Target, an LPS-assembly lipoprotein from Hyphomicrobiales: MSLPERGRLFRAFPRREFLVVAAALLLGGCTVRPLYMAEPTSPGGAPTGMAATLSSISVKPVTTRMAQEVRNQLVFLLNRGGAEPAQPAYYMTLVVSEAVQATATTQISNVANVPTADTLTLTGTYTLIDAKTNKPVLTGKRTVMSSFDVPQQEYAAIRAQANAQSRAARELAQFLQLAVAQDLAHHATK

Starting binder, a nanobody (VHH): QVQLQESGGGLVQAGGSLRLSCTTSGLDLDDYLLSWFRQAPGEEREFVGAIFPAGDVTDYADSVKGRFTISRDNAKNTFYLQMNSLKTEDTAVYYCAANDLSRGGSADDPDYWGQGTQVTVSS

Predicted complex (target, then binder):
Amino acid sequence: MSLPERGRLFRAFPRREFLVVAAALLLGGCTVRPLYMAEPTSPGGAPTGMAATLSSISVKPVTTRMAQEVRNQLVFLLNRGGAEPAQPAYYMTLVVSEAVQATATTQISNVANVPTADTLTLTGTYTLIDAKTNKPVLTGKRTVMSSFDVPQQEYAAIRAQANAQSRAARELAQFLQLAVAQDLAHHATK
Amino acid sequence: QVQLQESGGGLVQAGGSLRLSCTTSGLDLDDYLLSWFRQAPGEEREFVGAIFPAGDVTDYADSVKGRFTISRDNAKNTFYLQMNSLKTEDTAVYYCAANDLSRGGSADDPDYWGQGTQVTVSS
Repeated sequence: MSLPERGRLFRAFPRREFLVVAAALLLGGCTVRPLYMAEPTSPGGAPTGMAATLSSISVKPVTTRMAQEVRNQLVFLLNRGGAEPAQPAYYMTLVVSEAVQATATTQISNVANVPTADTLTLTGTYTLIDAKTNKPVLTGKRTVMSSFDVPQQEYAAIRAQANAQSRAARELAQFLQLAVAQDLAHHATK
Repeated sequence: QVQLQESGGGLVQAGGSLRLSCTTSGLDLDDYLLSWFRQAPGEEREFVGAIFPAGDVTDYADSVKGRFTISRDNAKNTFYLQMNSLKTEDTAVYYCAANDLSRGGSADDPDYWGQGTQVTVSS
């Protein structure tokens, strides 16, 4: 008379515990991430947390070439390269100002100095408006500075300034995106 | 010391026009978000509009867009609210305000306020 062996009990138990451990490992994860880096998305690819809030911002049209360059970079950063929101939670009014100042000169005569380096200052000012209430909720200003050499050849000087402008516009857009994210985080905890 | 002083408030018939002035001292208008707010009795203070320092870019609440215009005159240290096609719903105390843009912060909590001027629109 042979005794039946219950091999199913031993096999079922290890398989069930293995599946539970594997599921737990898949659910465990680091939740710490920088505010401005790519964030985890929910199933289906939708952004969550601060990325969702930033992508809900619609930047209003601007009128100058420098402002348009800053706006284009800022919209790209806010939407993580995606489309602008169809139904924004916030509108942003953006104003950009530019100043160029000589920061080094060489004396060439008793009455004349010529620039050898210039500093470009680019200032961006924003206001966020709640789209439902039309109340301003946040405002701020960020400034970037970029120094560049002033070549004696006029064409080279024009190109040096244009390059400084493009770099300053990109940097300003990054600072504005960070400022908006920080201000929204503080506003949410009020 | 930064100070803001409204003037030009009063009584006006519906459909009429009124111009408010905000005279400032102790600030450079180019460094401030300059704004107008209003508060009707028993209601919260609401944003009316703002003018930005560079390029005179303006923004308005939807309730006043197309009827109200903000402008400034840096030589006079003054900014303005031109109110046209006034409605009885526009009756409120109007405040001018300024935000120091170097500090950052909420646009619904300006750094400096005027004392307010009453605007009353009769039917």

The site lay mainly on the target's strands, at T93, V95, S97, T125, T127, I129 and V137 through R142. It also included loop residues N134, P136 and K190, and D183 in a helix. Numbering is sequential along each chain, with no antibody scheme. All structures and binding effects here were computed, and only experiments could confirm them.

## Design 1: positions 57 and 102

Swapping in V to A at position 57 (CDR2) and S to K at position 102 (CDR3) left predicted binding about the same. One edit trimmed a hydrophobic side chain and the other added positive charge. Neither this design nor the starting nanobody could be placed reliably on the target, so there were no contacts to compare. The starting sequence remained the parent, the best design so far and the base for the next edit.

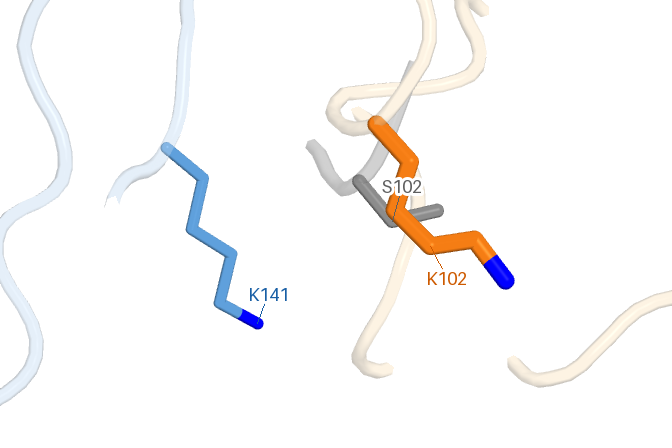
S to K at position 102 near target K141, with the old side chain gray, the new one orange and target residues blue. Only one of the repeated predictions is pictured each time, with dashes for its possible hydrogen bonds; the text goes by what most predictions agree on, which may be fewer bonds.

## Design 2: position 52

Per the model, F to N at position 52 probably lowered affinity. An aromatic ring in CDR2 became a small polar amide, but the placement stayed uncertain and offered no explanation. The edit was dropped.

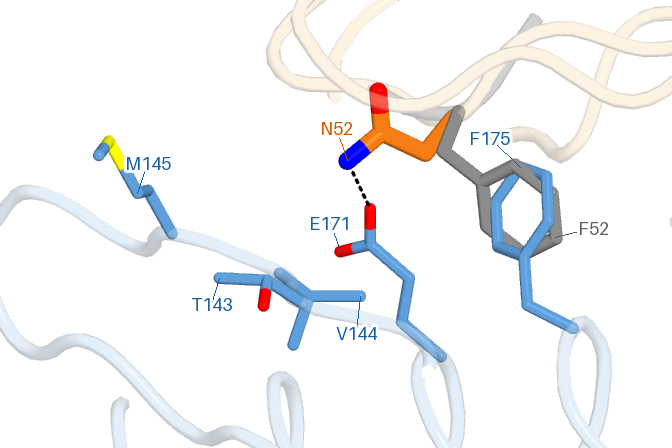
F to N at position 52, with the parent laid onto the new pose, near target T143, V144, M145, E171 and F175.

## Design 3: positions 106 and 107

With S to A at position 106 and A to F at position 107, the binder's predicted hold stayed about level. CDR3 lost a hydroxyl and gained a large ring without settling into a dependable pose. The parent stood.

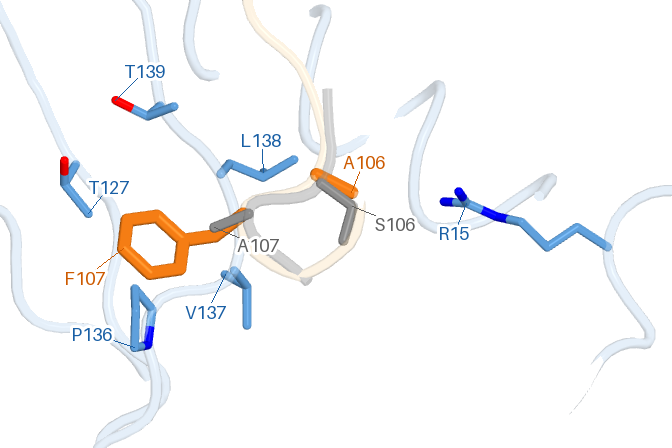
S to A at position 106 and A to F at position 107, with the parent overlaid, near target R15, T127 and P136 through T139.

## Design 4: position 104

Owing to G to A at position 104, the modelled complex weakened, and the edit was not kept. Alanine restricts the backbone more than glycine, which may have mattered in CDR3, though no trustworthy contacts supported that idea.

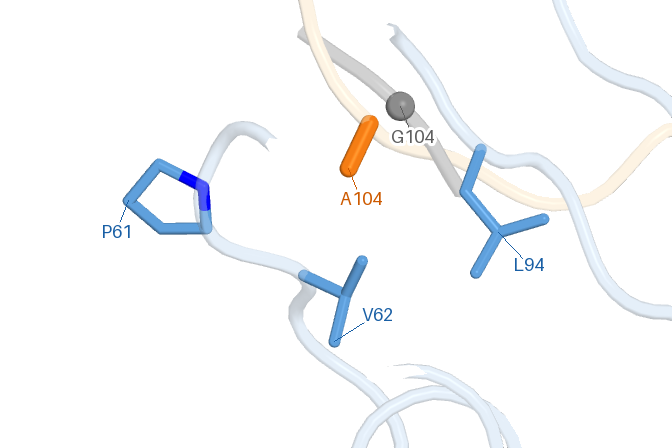
G to A at position 104, with the parent overlaid, near target P61, V62 and L94.

## Design 5: position 52

Swapping in F to S at position 52 left a weaker predicted binder, so F52 stayed. Like asparagine, serine removed hydrophobic bulk from CDR2, a possible shared cause that the uncertain pose could not confirm.

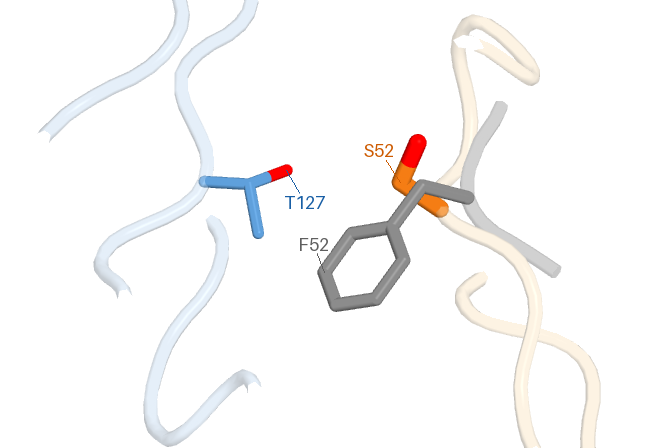
F to S at position 52, with the parent overlaid, near target T127.

## Design 6: positions 52 and 104

Per the model, F to G at position 52 with G to A at position 104 probably reduced affinity. The binding mode remained unresolved. The alanine had already been unfavorable alone, so the effect of losing the ring could not be separated. Neither edit was retained.

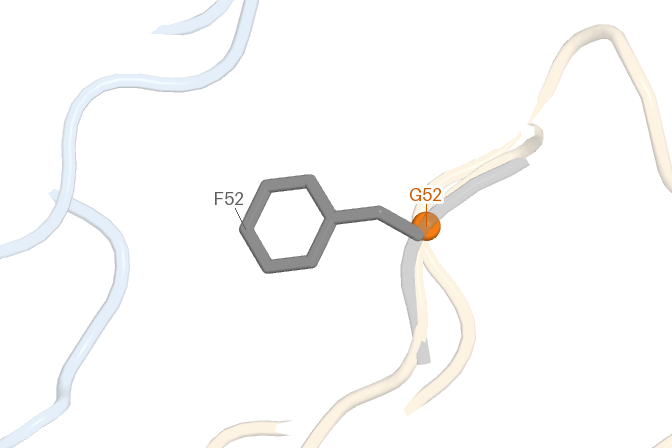
F to G at position 52, with the parent overlaid and no target residue close enough to draw.

## Design 7: position 102

With S to R at position 102, the binder's computed hold loosened. CDR3 gained a long, positively charged side chain, but no reliable pose showed why that hurt. The starting sequence was still the parent.

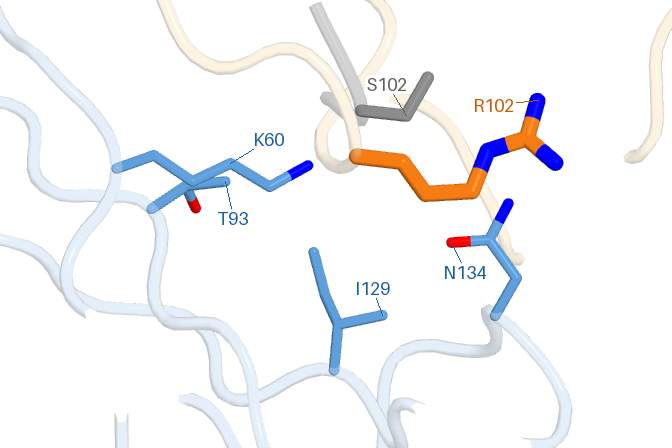
S to R at position 102, with the parent overlaid, near target K60, T93, I129 and N134.

## Design 8: positions 54 and 107

Owing to A to I at position 54 and A to V at position 107, the predicted complex strengthened. The binder now had a well-defined pose. In CDR2, I54 rested against target V95 and T125. In CDR3, V107 met target P136 and V137, and its backbone hydrogen-bonded to that of V137.

Both edits added branched hydrocarbon, which plausibly suited the nonpolar surfaces of valine and proline and the methyl of threonine. Neither was tried alone, so the credit belonged to the pair. This design became the parent.

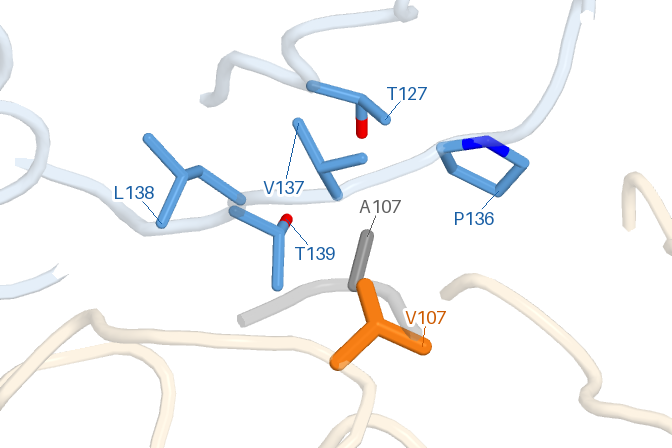
A to V at position 107, near target T127 and P136 through T139.

## Design 9: position 105

Swapping in G to L at position 105 left a far weaker predicted binder. In the parent, this CDR3 glycine made a backbone-to-backbone hydrogen bond with target T139; with leucine, the binder could no longer be placed reliably. Glycine may have allowed a close approach or a backbone shape that leucine could not. The edit was discarded.

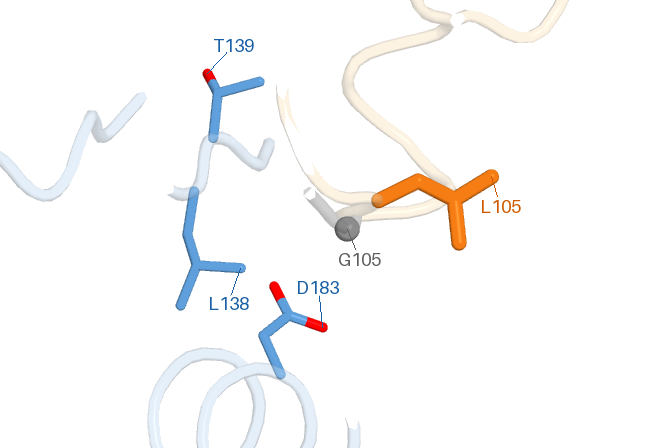
G to L at position 105, near target L138, T139 and D183.

## Design 10: position 52

Per the model, F to I at position 52 probably boosted affinity by a large margin. Binder F52 had lain against target T127 and P136. With I52 the pose shifted, and the new side chain met target V95 and T125. The binder's framework residue F47 reached target P136, and its V57 reached target T93 and V95. In exchange, binder I54 left target V95 and T125, and binder D59 lost its salt bridge to target K135.

Isoleucine kept the hydrophobic bulk that asparagine, serine and glycine lacked, although those were tried on an earlier parent. Being smaller than phenylalanine, it may also have let the binder sit better on the strands. This design became the parent.

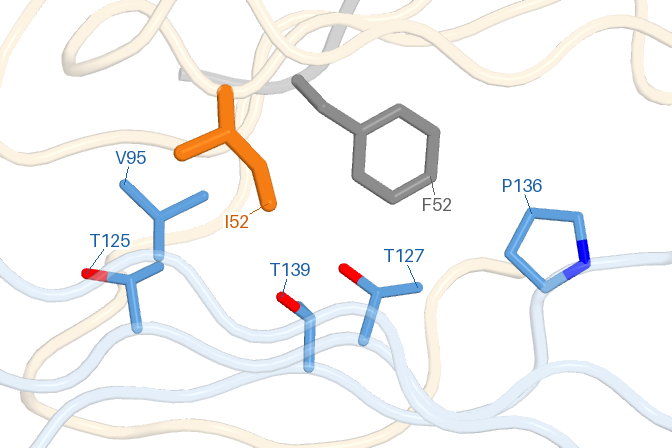
F to I at position 52, near target V95, T125, T127, P136 and T139.

## Design 11: positions 101 and 105

With L to Q at position 101 and G to R at position 105, the binder's predicted hold loosened sharply. In CDR3, L101 had nestled against target T125, T139, G140 and K141, with a backbone hydrogen bond to K141, while binder G105 bonded to the backbone of target T139.

The edited binder had no dependable pose. Making position 101 polar could have spoiled its packing, and arginine could have posed the same problem as leucine at 105, but the effects were not separable. Both edits were dropped.

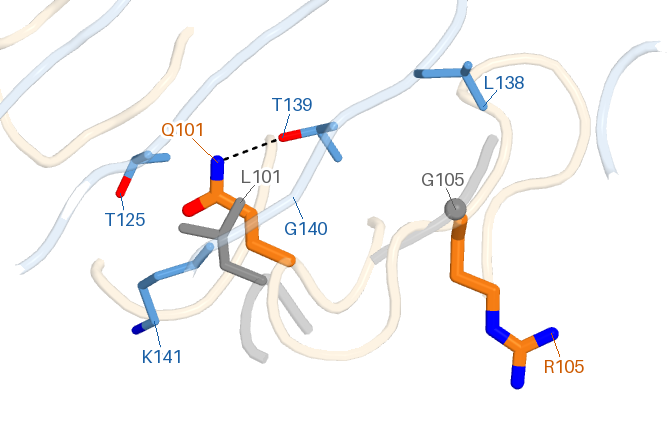
L to Q at position 101 and G to R at position 105, near target T125 and L138 through K141.

## Design 12: positions 101 and 107

Owing to L to H at position 101 and V to M at position 107, the modelled complex weakened greatly. The parent's L101 made the contacts just described, while its V107 lay along target P136 through T139 and bonded to the backbone of V137. After the edits, the placement became uncertain. Histidine is more polar than leucine, and methionine longer and more flexible than valine, so either might have disturbed the fit of CDR3. The parent was kept.

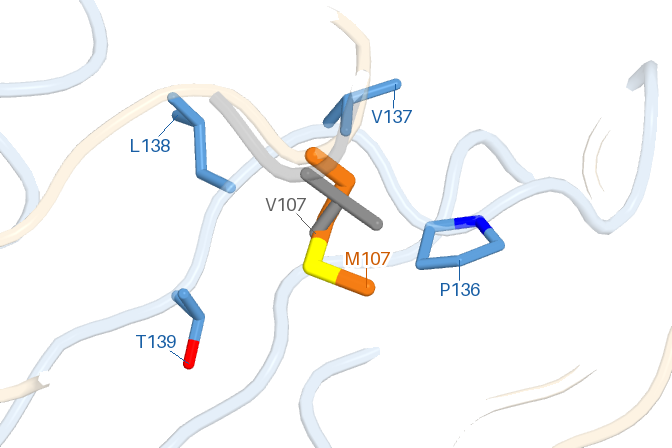
V to M at position 107, near target P136 through T139.

## Design 13: position 33

Swapping in L to F at position 33 left a stronger predicted binder. In CDR1, L33 had touched only target T139, whereas F33 also reached target P136. Aromatic rings often stack well against proline, which may have outweighed the lost contact between binder V57 and target T93. The edit was carried forward.

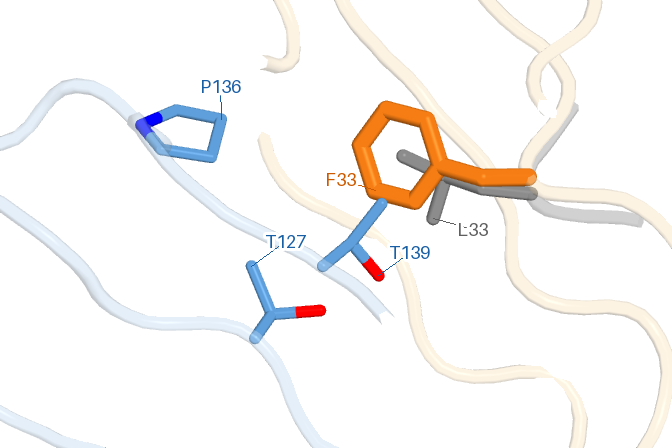
L to F at position 33, near target T127, P136 and T139.

## Design 14: position 107

Per the model, V to T at position 107 probably lowered affinity. Binder T107 preserved valine's packing along target P136 through T139 and its backbone bond to V137, and added hydrogen bonds to the backbones of P136 and V137. The contacts alone therefore did not explain the loss. Stripping water from the hydroxyl may have cost more than the new bonds repaid. Valine stayed.

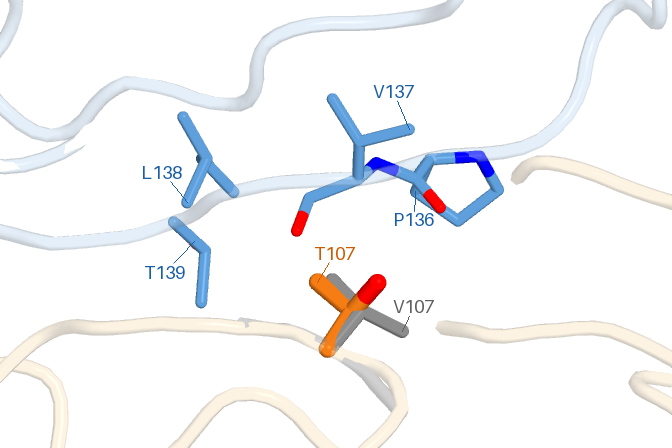
V to T at position 107, near target P136 through T139.

## Design 15: position 106

With S to H at position 106, the binder's computed hold loosened. Its S106 had hydrogen-bonded to target K190. H106 instead leaned on target L138 and H187 and hydrogen-bonded to H187. The new contacts may not have made up for losing the lysine bond or fitting a ring into this part of CDR3. The edit was not kept.

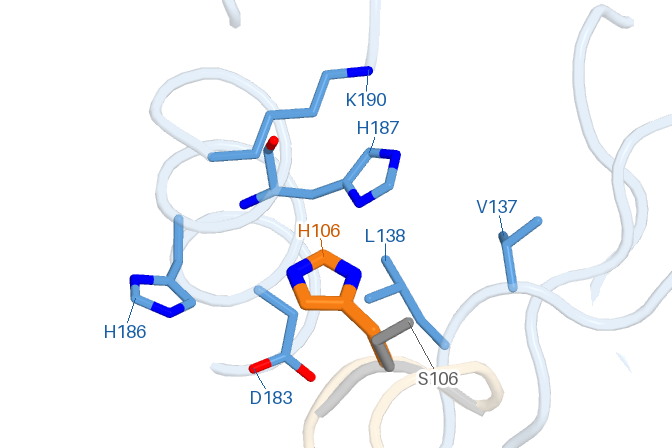
S to H at position 106, near target V137, L138, D183, H186, H187 and K190.

## The best design and what the target wanted

Design 13 was the best overall: QVQLQESGGGLVQAGGSLRLSCTTSGLDLDDYFLSWFRQAPGEEREFVGAIIPIGDVTDYADSVKGRFTISRDNAKNTFYLQMNSLKTEDTAVYYCAANDLSRGGSVDDPDYWGQGTQVTVSS

It carried L to F at position 33, F to I at position 52, A to I at position 54 and A to V at position 107. It was predicted to bind far better than the start, through a confidently modelled interface.

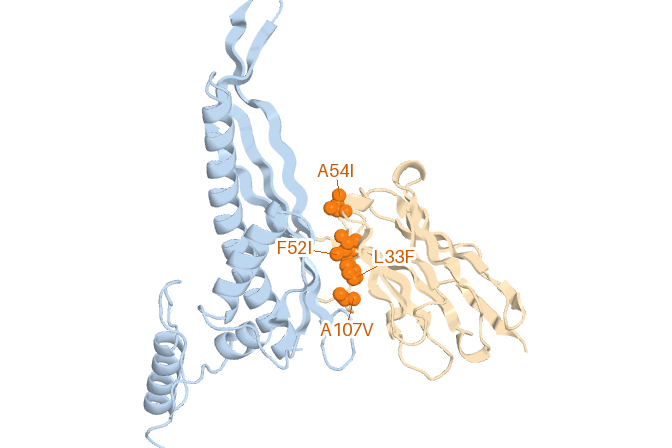
The whole final complex, with the target pale blue, the binder pale orange and side chains that differ from the start as orange spheres.

The predictions favored a CDR3 that paired its backbone with a target strand: binder L101 with target K141, G105 with T139, and V107 with V137. The preferred residues were hydrophobic leucine at 101, glycine at 105, and compact, nonpolar valine at 107. At 106, a small serine reaching target K190 fared better than histidine.

Around that pairing, the predictions favored hydrophobic packing. The binder's aromatic F33 and F47 covered target P136, while its branched I52 and V57 ended up against target T125 and V95, respectively. Binder I54 was retained without a final contact, and binder D31 formed a salt bridge with target K141 that no edit tested.

The predictions argued against bulk at 105, a hydroxyl at 107, and small or polar residues at 52. Polar replacements at 101 and methionine at 107 also looked unfavorable, though they were only tried in paired edits. Extra hydrogen bonds did not guarantee better predicted binding.